# Tuning a nanobody against EthD

EthD is a bacterial protein from Pseudomonadota, named for its association with ethyl tert-butyl ether degradation. The site considered here was largely helical, with contributions from strands and a loop.

Target sequence: MFKIMIFARRKAGLSREELMSIYEEEHIALTNDLVAQEKLPPMVDYRRNYIDHDSAMNVGAIDFDVVTEVWFEDQAGFEANRRGLSDPQVAQLVGEDMAKFLDLTDIRYVVVDERRGGGEAP

Starting nanobody: EVQLVESGGGLVQPGGSLRLSCAASGFGFRLFFMSWVRQAPGKGLEWIGRISPLGNTKYNPSLQSLVTISRDNSKNTLYLQMNSLRAEDTATYYCAREAPIYGDIDYWGQGTTVTVSS

Predicted complex (target, then binder):
């Protein structure tokens, strides 16, 4: 299993509800269409985690609104996703869609080394 | 159709300055990170820097004092200002568009050649 996490802020002026609505309804539909057209590989899992800022305690300001988690079978699956997103047509569609709900100036991603309850890798 | 067309290259004397332009069309230019990359004759690609949709820049540390990247979103144009040019700055200079999320270059211009005469 190979996992990344993507951290993003919502587009300036959007509410949390508007962020969730556009991401879940429009962007997920685009992503599903690209997978169905074989322009992106299928993901093992794809989760959006919308930060509830009112729940943050004992920390400074949290500077992101959503953490997106993506699982691939292995590193080759991740590299295929990265190649798919670098196709000029796919890149343009995805980037223009993300601009509707995300601050494109502050997209961050990391590869993570995930451990489950007993410390085993997934 | 995406197009990136660089211009402003040419012959310049050492110590001189030059401004390159990149005219973009066929996509929402204002929404994308853009990069400048160069390739000296017989050498690999060298990243110069990038600029965000809102104008925030990041540079290759070895070039940071010599270059300034800017953009005019109303004209769909990317700029590279180069100062204090040296013979080793002789290269083909490419305008490039960055793909979302990972920042891989997904489209390149044809390049414009800068020659710094010794």
């Amino acid at each position: 299993m190979f996992k990344i996490m993507i951290f993003a802020r919502r587009k300036a002026g959007l509410s949390r509800e508007e962020l969730m609505s556009i991401y879940e309804e429009e962007h997920i539909a685009l992503t599903n269409d690209l997978v169905a057209q074989e322009k992106l590989p299928p993901m093992v899992d794809y989760r959006r985690n919308y930060i509830d800022h009112d729940s943050a305690m004992n920390v400074g300001a949290i500077d992101f609104d959503v953490v997106t988690e993506v699982w691939f079978e292995d590193q080759a699956g991740f590299e295929a996703n990265r190649r798919g997103l670098s196709d000029p047509q796919v890149a343009q569609l995805v980037g223009e869609d993300m601009a509707k709900f995300l601050d494109l100036t502050d997209i961050r991603y990391v590869v993570v080394d995930e451990r489950r309850g007993g410390g085993e890798a997934p | 159709e995406v197009q990136l067309v660089e211009s402003g290259g040419g012959l310049v004397q050492p110590g001189g300055s030059l401004r390159l332009s990149c005219a973009a069309s066929g996509f929402g230019f204002r929404l994308f990170f853009m990069s400048w990359v160069r390739q000296a004759p017989g050498k690999g690609l060298e990243w110069i820097g990038r600029i965000s949709p809102l104008g925030n820049t990041k540079y290759n540390p070895s070039l940071q004092s010599l270059v300034t990247i800017s953009r005019d979103n109303s004209k769909n144009t990317l700029y590279l200002q180069m100062n204090s040019l040296r013979a080793e700055d002789t290269a083909t200079y490419y305008c490039a568009r960055e793909a979302p999320i990972y920042g891989d270059i997904d489209y390149w211009g044809q390049g414009t050649t800068v020659t710094v005469s010794s």

All structures and outcomes here were computational predictions, untested by experiment. Numbering runs sequentially along each chain, without an antibody scheme.

In the starting model, the nanobody's first binding loop, CDR1, lay along target Gln92 and Glu96, and CDR2 met target Thr105. CDR3 covered the helical surface and reached the strands. Each mutant was built on, and compared with, the best design so far: the incumbent.

## CDR3 and its neighbours on the helical face

The first mutant, with leucine in place of Ser52 in CDR2 and tryptophan in place of Asp104 in CDR3, was predicted to bind far worse. Ser52 had touched target Thr105, and Asp104 had formed a salt bridge with target Arg82. The mutant could not be placed reliably on the target. Losing the charge pair was a plausible cause, though either larger side chain might also have crowded the interface.

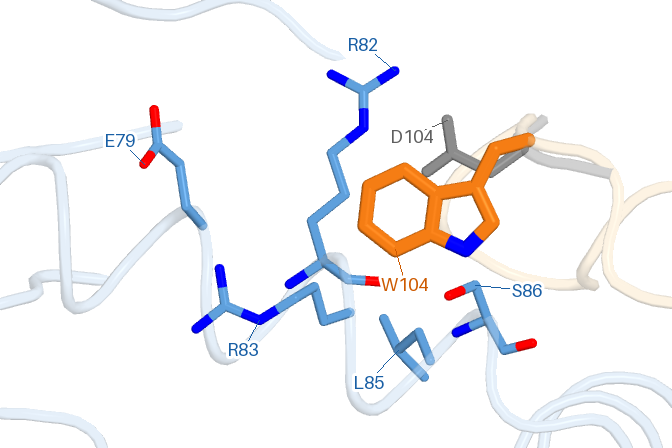
Tryptophan in place of Asp104, overlaid on the earlier pose near target Arg82 and Ser86, with the old side chain gray, the new one orange and target residues blue. Throughout, dashed lines are the polar contacts of just the one model drawn; the discussion ignores those that don't recur across predictions.

Methionine in place of Asp104, with glutamate in place of Tyr107, gave a large predicted loss. These CDR3 mutations removed the charge facing target Arg82 and the ring resting on target Pro88. No dependable binding geometry emerged, and their effects could not be separated.

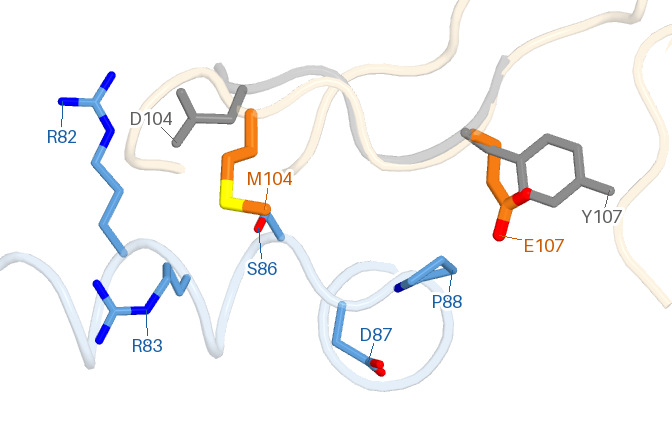
Methionine in place of Asp104 and glutamate in place of Tyr107, overlaid on the earlier pose near target Arg82 and Pro88.

Isoleucine in place of both Pro100 and Tyr102 was expected to hurt badly. Pro100 had nestled against target Ala91, Val94, Gly95 and Met98. Tyr102 had lain among target Ile4, Phe78, Arg82, Leu85 and Tyr109, hydrogen bonding to Asn81. A short, branched side chain probably could not span that pocket, but the mutant's position was too uncertain to tell.

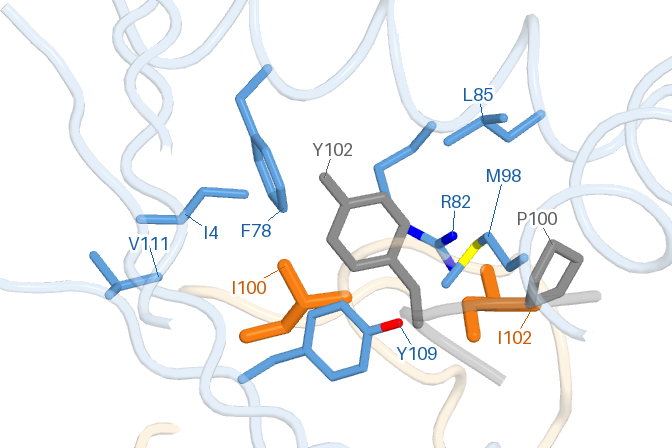
Isoleucine in place of Pro100 and Tyr102, with target Phe78, Leu85, Met98 and Tyr109.

With leucine in place of Pro100 and glutamine in place of Asp104, predicted binding fell steeply, and no convincing complex formed. Glutamine kept polarity but lacked the charge to pair with target Arg82, while leucine gave up proline's compact ring beside target Gly95.

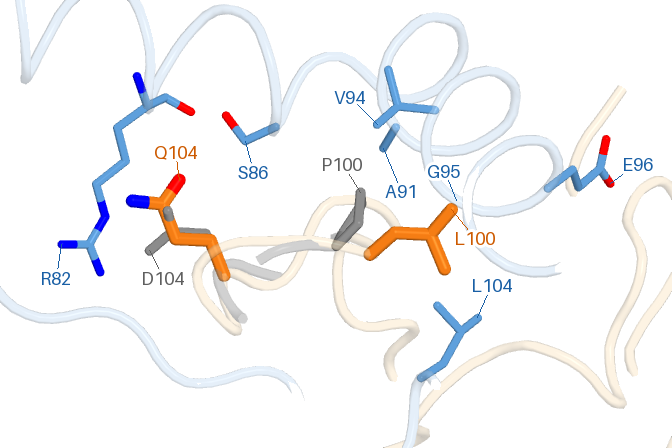
Leucine in place of Pro100 and glutamine in place of Asp104, overlaid on the earlier pose near target Arg82, Ala91 and Gly95.

Tryptophan in place of Pro100, alone, produced a large predicted loss and left the binding geometry unresolved. Proline had fitted close to target Ala91 and Gly95, where a bulky indole probably lacked room. Its backbone constraint may also have shaped CDR3.

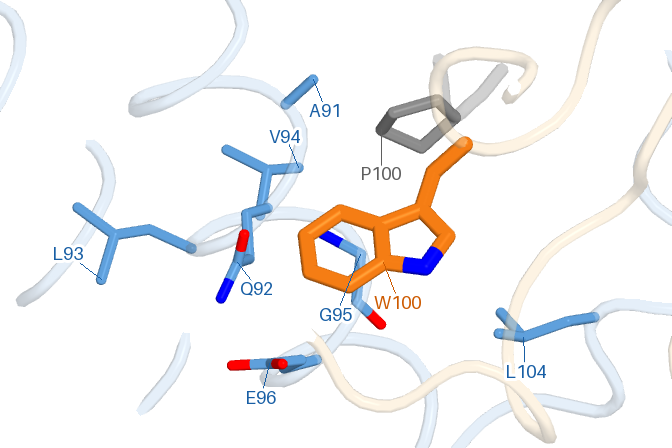
Tryptophan in place of Pro100, overlaid on the earlier pose near target Ala91, Val94 and Gly95.

## Around target Gln92 and Glu96

Threonine in place of Gly28 in CDR1 left predicted binding about the same. Glycine's backbone hydrogen bond to target Glu96 gave way to one from the threonine side chain, apparently an even trade. The starting design remained the incumbent.

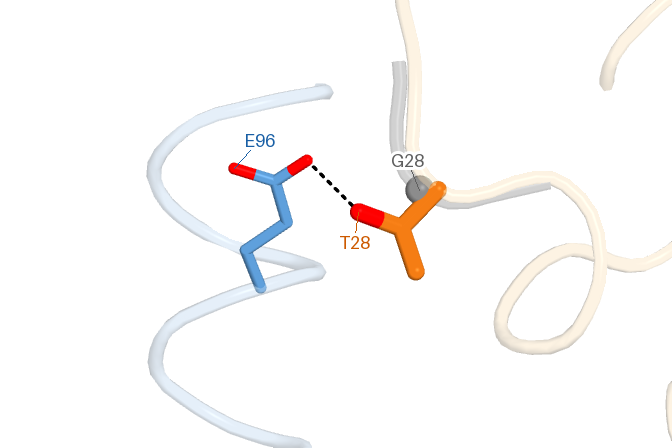
Threonine in place of Gly28, beside target Glu96.

At the base of CDR3, threonine in place of Arg97 was predicted to bind far worse. Arginine had hydrogen bonded to target Gln92 and the backbone of target Pro88. Threonine was presumably too short to bridge them, and the mutant had no trustworthy placement.

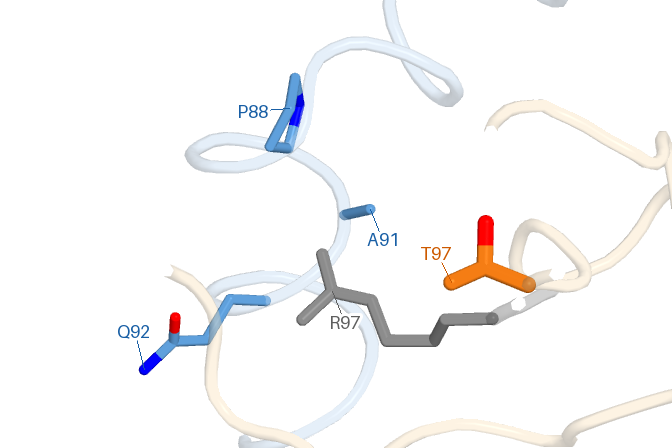
Threonine in place of Arg97, with target Pro88, Ala91 and Gln92.

## CDR2 and CDR1 beside the target loop

Aspartate in place of Leu54 in CDR2 brought a predicted gain and became the incumbent. Both side chains touched target Thr105, so the contacts did not explain the difference. A charged group may have suited a partly exposed position better than a greasy one.

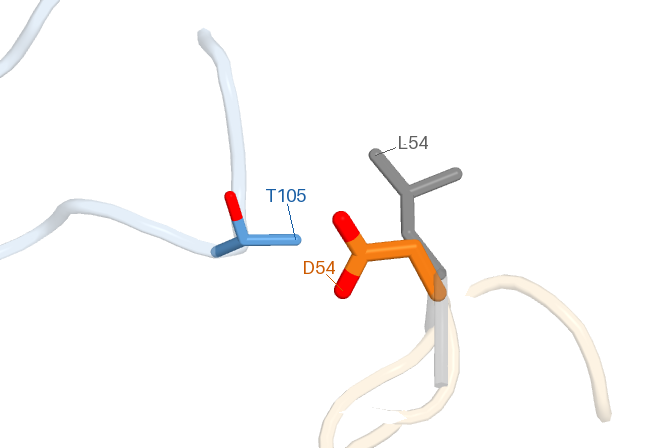
Aspartate in place of Leu54, beside target Thr105.

A CDR1 mutant with serine in place of Arg30 and isoleucine in place of Leu31 was predicted to bind better, and both mutations were carried forward. Position 30 made no consistent target contact before or after. Ile31 kept leucine's contacts with target Glu96 and Ala99 and added Gly95 and Leu104, although binder Pro100 lost target Met98. Isoleucine's branching may have fitted better, but neither mutation was tested alone.

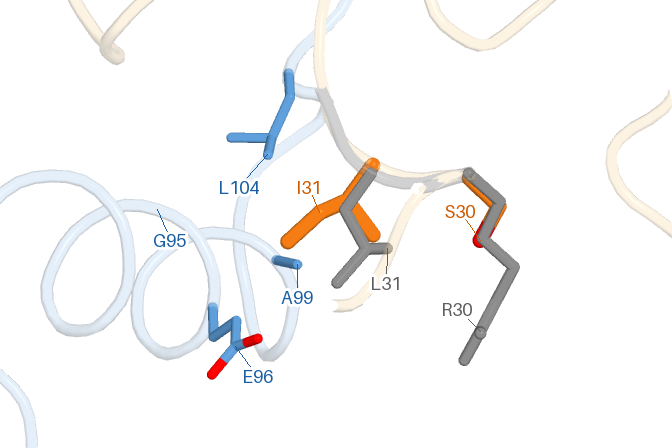
Isoleucine in place of Leu31 and serine in place of Arg30, with target Gly95, Glu96, Ala99 and Leu104.

## The tip and flank of CDR3

Tryptophan in place of Ile101 was expected to hurt greatly. In the incumbent, isoleucine touched target Met98; tryptophan also reached target Ile6, His27, Leu85, Leu102 and Ile107. However, binder Tyr102 lost its hydrogen bond to target Asn81, binder Asp104 its packing against target Arg82, and binder Pro53 its contact with target Thr105. The large ring seemed to gain its contacts by disturbing the wider fit.

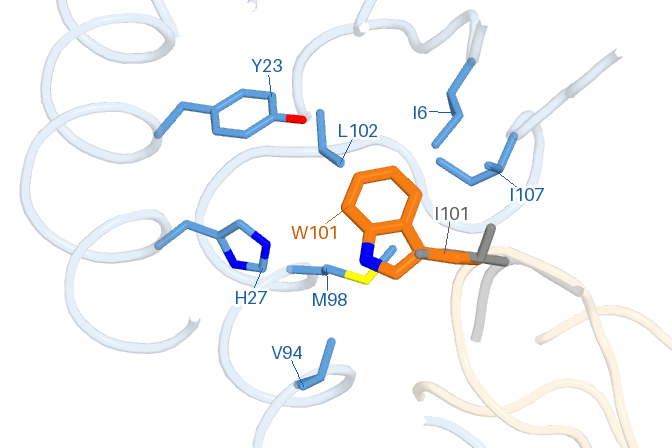
Tryptophan in place of Ile101, among target Ile6, His27, Met98, Leu102 and Ile107.

Putting isoleucine in place of Asp106 led to a predicted loss. Aspartate had met target Ser86, Pro88 and Ala91, whereas isoleucine retained only Ser86. Binder Gly26 and Phe27 also lost their contacts with target Gln92, and binder Pro100 lost target Gly95, suggesting that the nanobody had shifted.

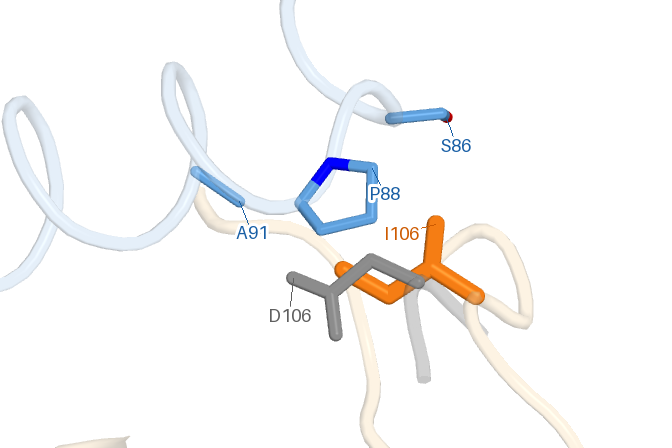
Isoleucine in place of Asp106, with target Ser86, Pro88 and Ala91.

## The CDR1 rings and their surroundings

Tyrosine in place of Phe33 made little predicted difference and was not kept. The ring still rested against target Thr105 and now hydrogen bonded to its backbone. That bond may only have repaid the cost of taking a hydroxyl out of water.

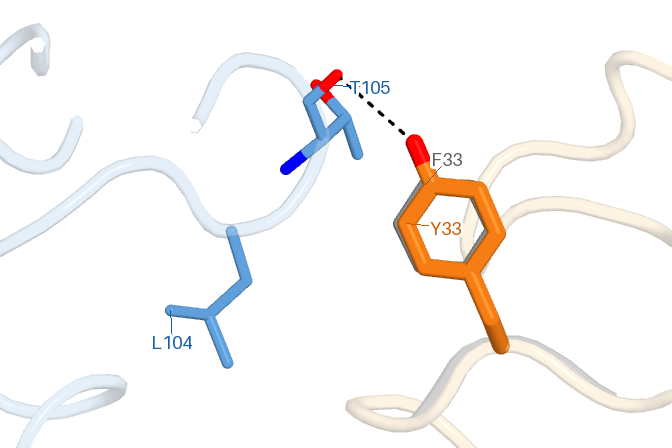
Tyrosine in place of Phe33, near target Leu104 and Thr105.

Next door, tyrosine in place of Phe32 was predicted to bind worse. Phenylalanine had packed against target Gln92, but tyrosine only grazed it and Ala91, and binder Phe27 lost its own Gln92 contact. The extra hydroxyl apparently unsettled both rings.

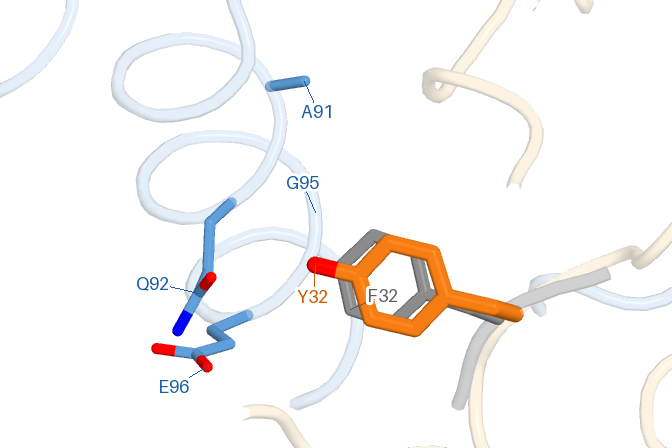
Tyrosine in place of Phe32, near target Ala91, Gln92 and Glu96.

In CDR2, histidine in place of Asp54 was expected to hurt. Contact with target Thr105 persisted, again leaving the result unexplained. Aspartate's advantage over both leucine and histidine might have reflected its smaller size or its charge.

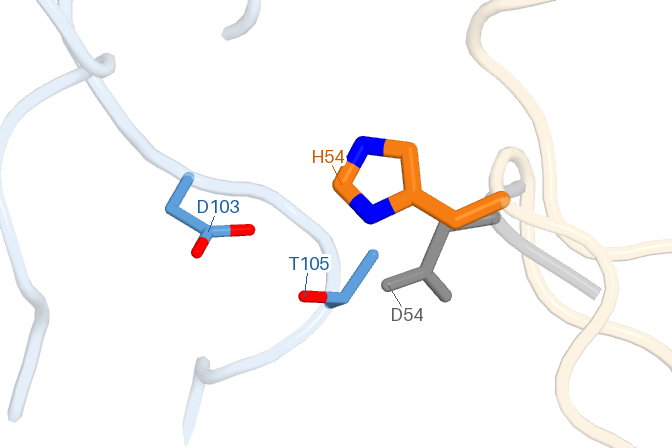
Histidine in place of Asp54, near target Asp103 and Thr105.

Combining histidine in place of Phe27 with leucine in place of Phe32 caused a large predicted loss. Both phenylalanines had leaned on target Gln92; the histidine merely brushed it, and the leucine found no lasting partner. Binder Gly26 lost its hydrogen bond there too, and new contacts elsewhere, including binder Phe33 with target Leu104, did not compensate. The paired phenyl rings probably helped seat CDR1.

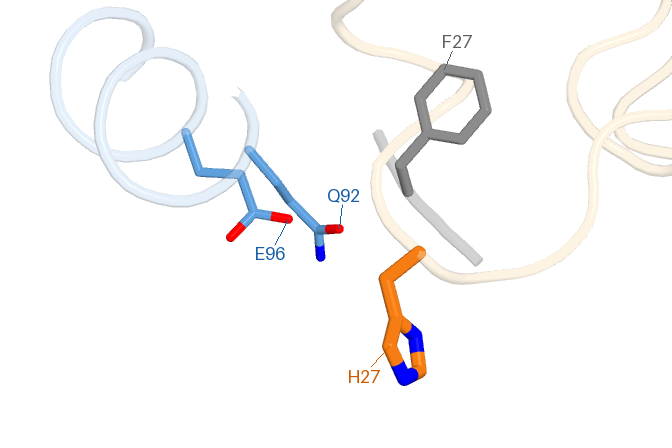
Histidine in place of Phe27, near target Gln92 and Glu96.

Threonine in place of Gly28, now tried alongside Ser30, Ile31 and Asp54, was predicted to bind better and became the incumbent. This time it kept the backbone hydrogen bond to target Glu96 while adding a side-chain bond and packing against the same residue. The intervening mutations may have positioned the loop to allow both bonds, a reminder that a mutation's effect can depend on its background.

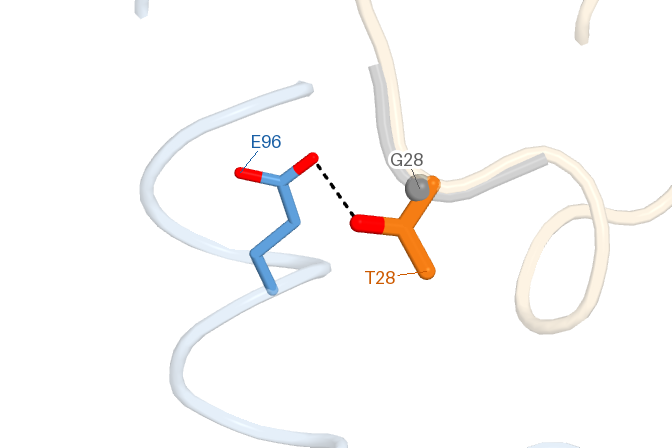
Threonine in place of Gly28, with target Glu96.

Tyrosine in place of Phe32, together with phenylalanine in place of Tyr102 in CDR3, gave a predicted loss. Phe102 kept all the pocket contacts of the incumbent's tyrosine. Tyr32 only skimmed the helix, while binder Phe27 and Thr28 lost their packing against target Gln92 and Glu96, respectively. The resemblance to the single Tyr32 mutant suggested that position 32 was responsible.

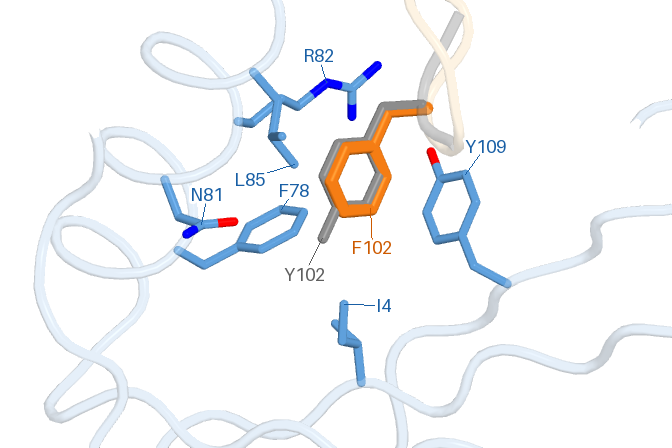
Phenylalanine in place of Tyr102, among target Ile4, Phe78, Arg82, Leu85 and Tyr109.

With tyrosine in place of Phe27, predicted binding was essentially unchanged, and the incumbent stayed. Either ring lay against target Gln92, and the hydroxyl added no contact.

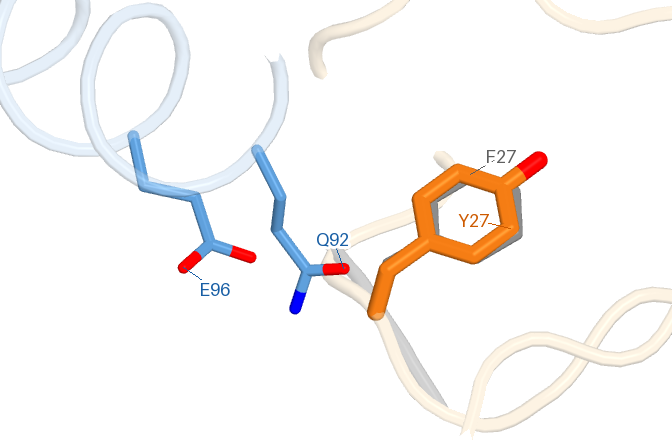
Tyrosine in place of Phe27, near target Gln92 and Glu96.

## The whole interface

The best design carried threonine in place of Gly28, serine in place of Arg30, isoleucine in place of Leu31 and aspartate in place of Leu54. It was predicted to bind far better than the start, with a confidently modelled interface.

Final nanobody: EVQLVESGGGLVQPGGSLRLSCAASGFTFSIFFMSWVRQAPGKGLEWIGRISPDGNTKYNPSLQSLVTISRDNSKNTLYLQMNSLRAEDTATYYCAREAPIYGDIDYWGQGTTVTVSS

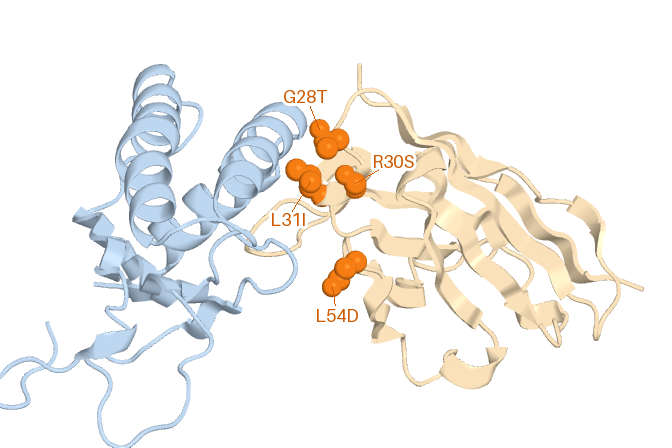
The final complex, with the target pale blue, the binder pale orange and side chains that differ from the start as orange spheres.

In CDR3, the predictions favored a long hydrogen bond donor at Arg97, compact Pro100 against the helix, a modest hydrophobe at Ile101 and aspartate at 106. They also supported an aromatic ring at 102, Asp104 opposite target Arg82 and Tyr107 against target Pro88, although those positions were only changed in double mutants.

In CDR1, they favored an aromatic ring at 27 and phenylalanine at 32 against target Gln92, with Thr28 bonding to target Glu96 once the other retained mutations, including Ser30 and Ile31, were present. Beside target Thr105, they preferred aspartate at binder position 54 and accepted either phenylalanine or tyrosine at 33.

The changes to avoid, on these predictions, were tryptophan at 100 or 101, a short side chain at 97, a hydroxyl on the ring at 32 and loss of the CDR3 aspartates. Added contacts tended to be favored only when the existing fit largely survived.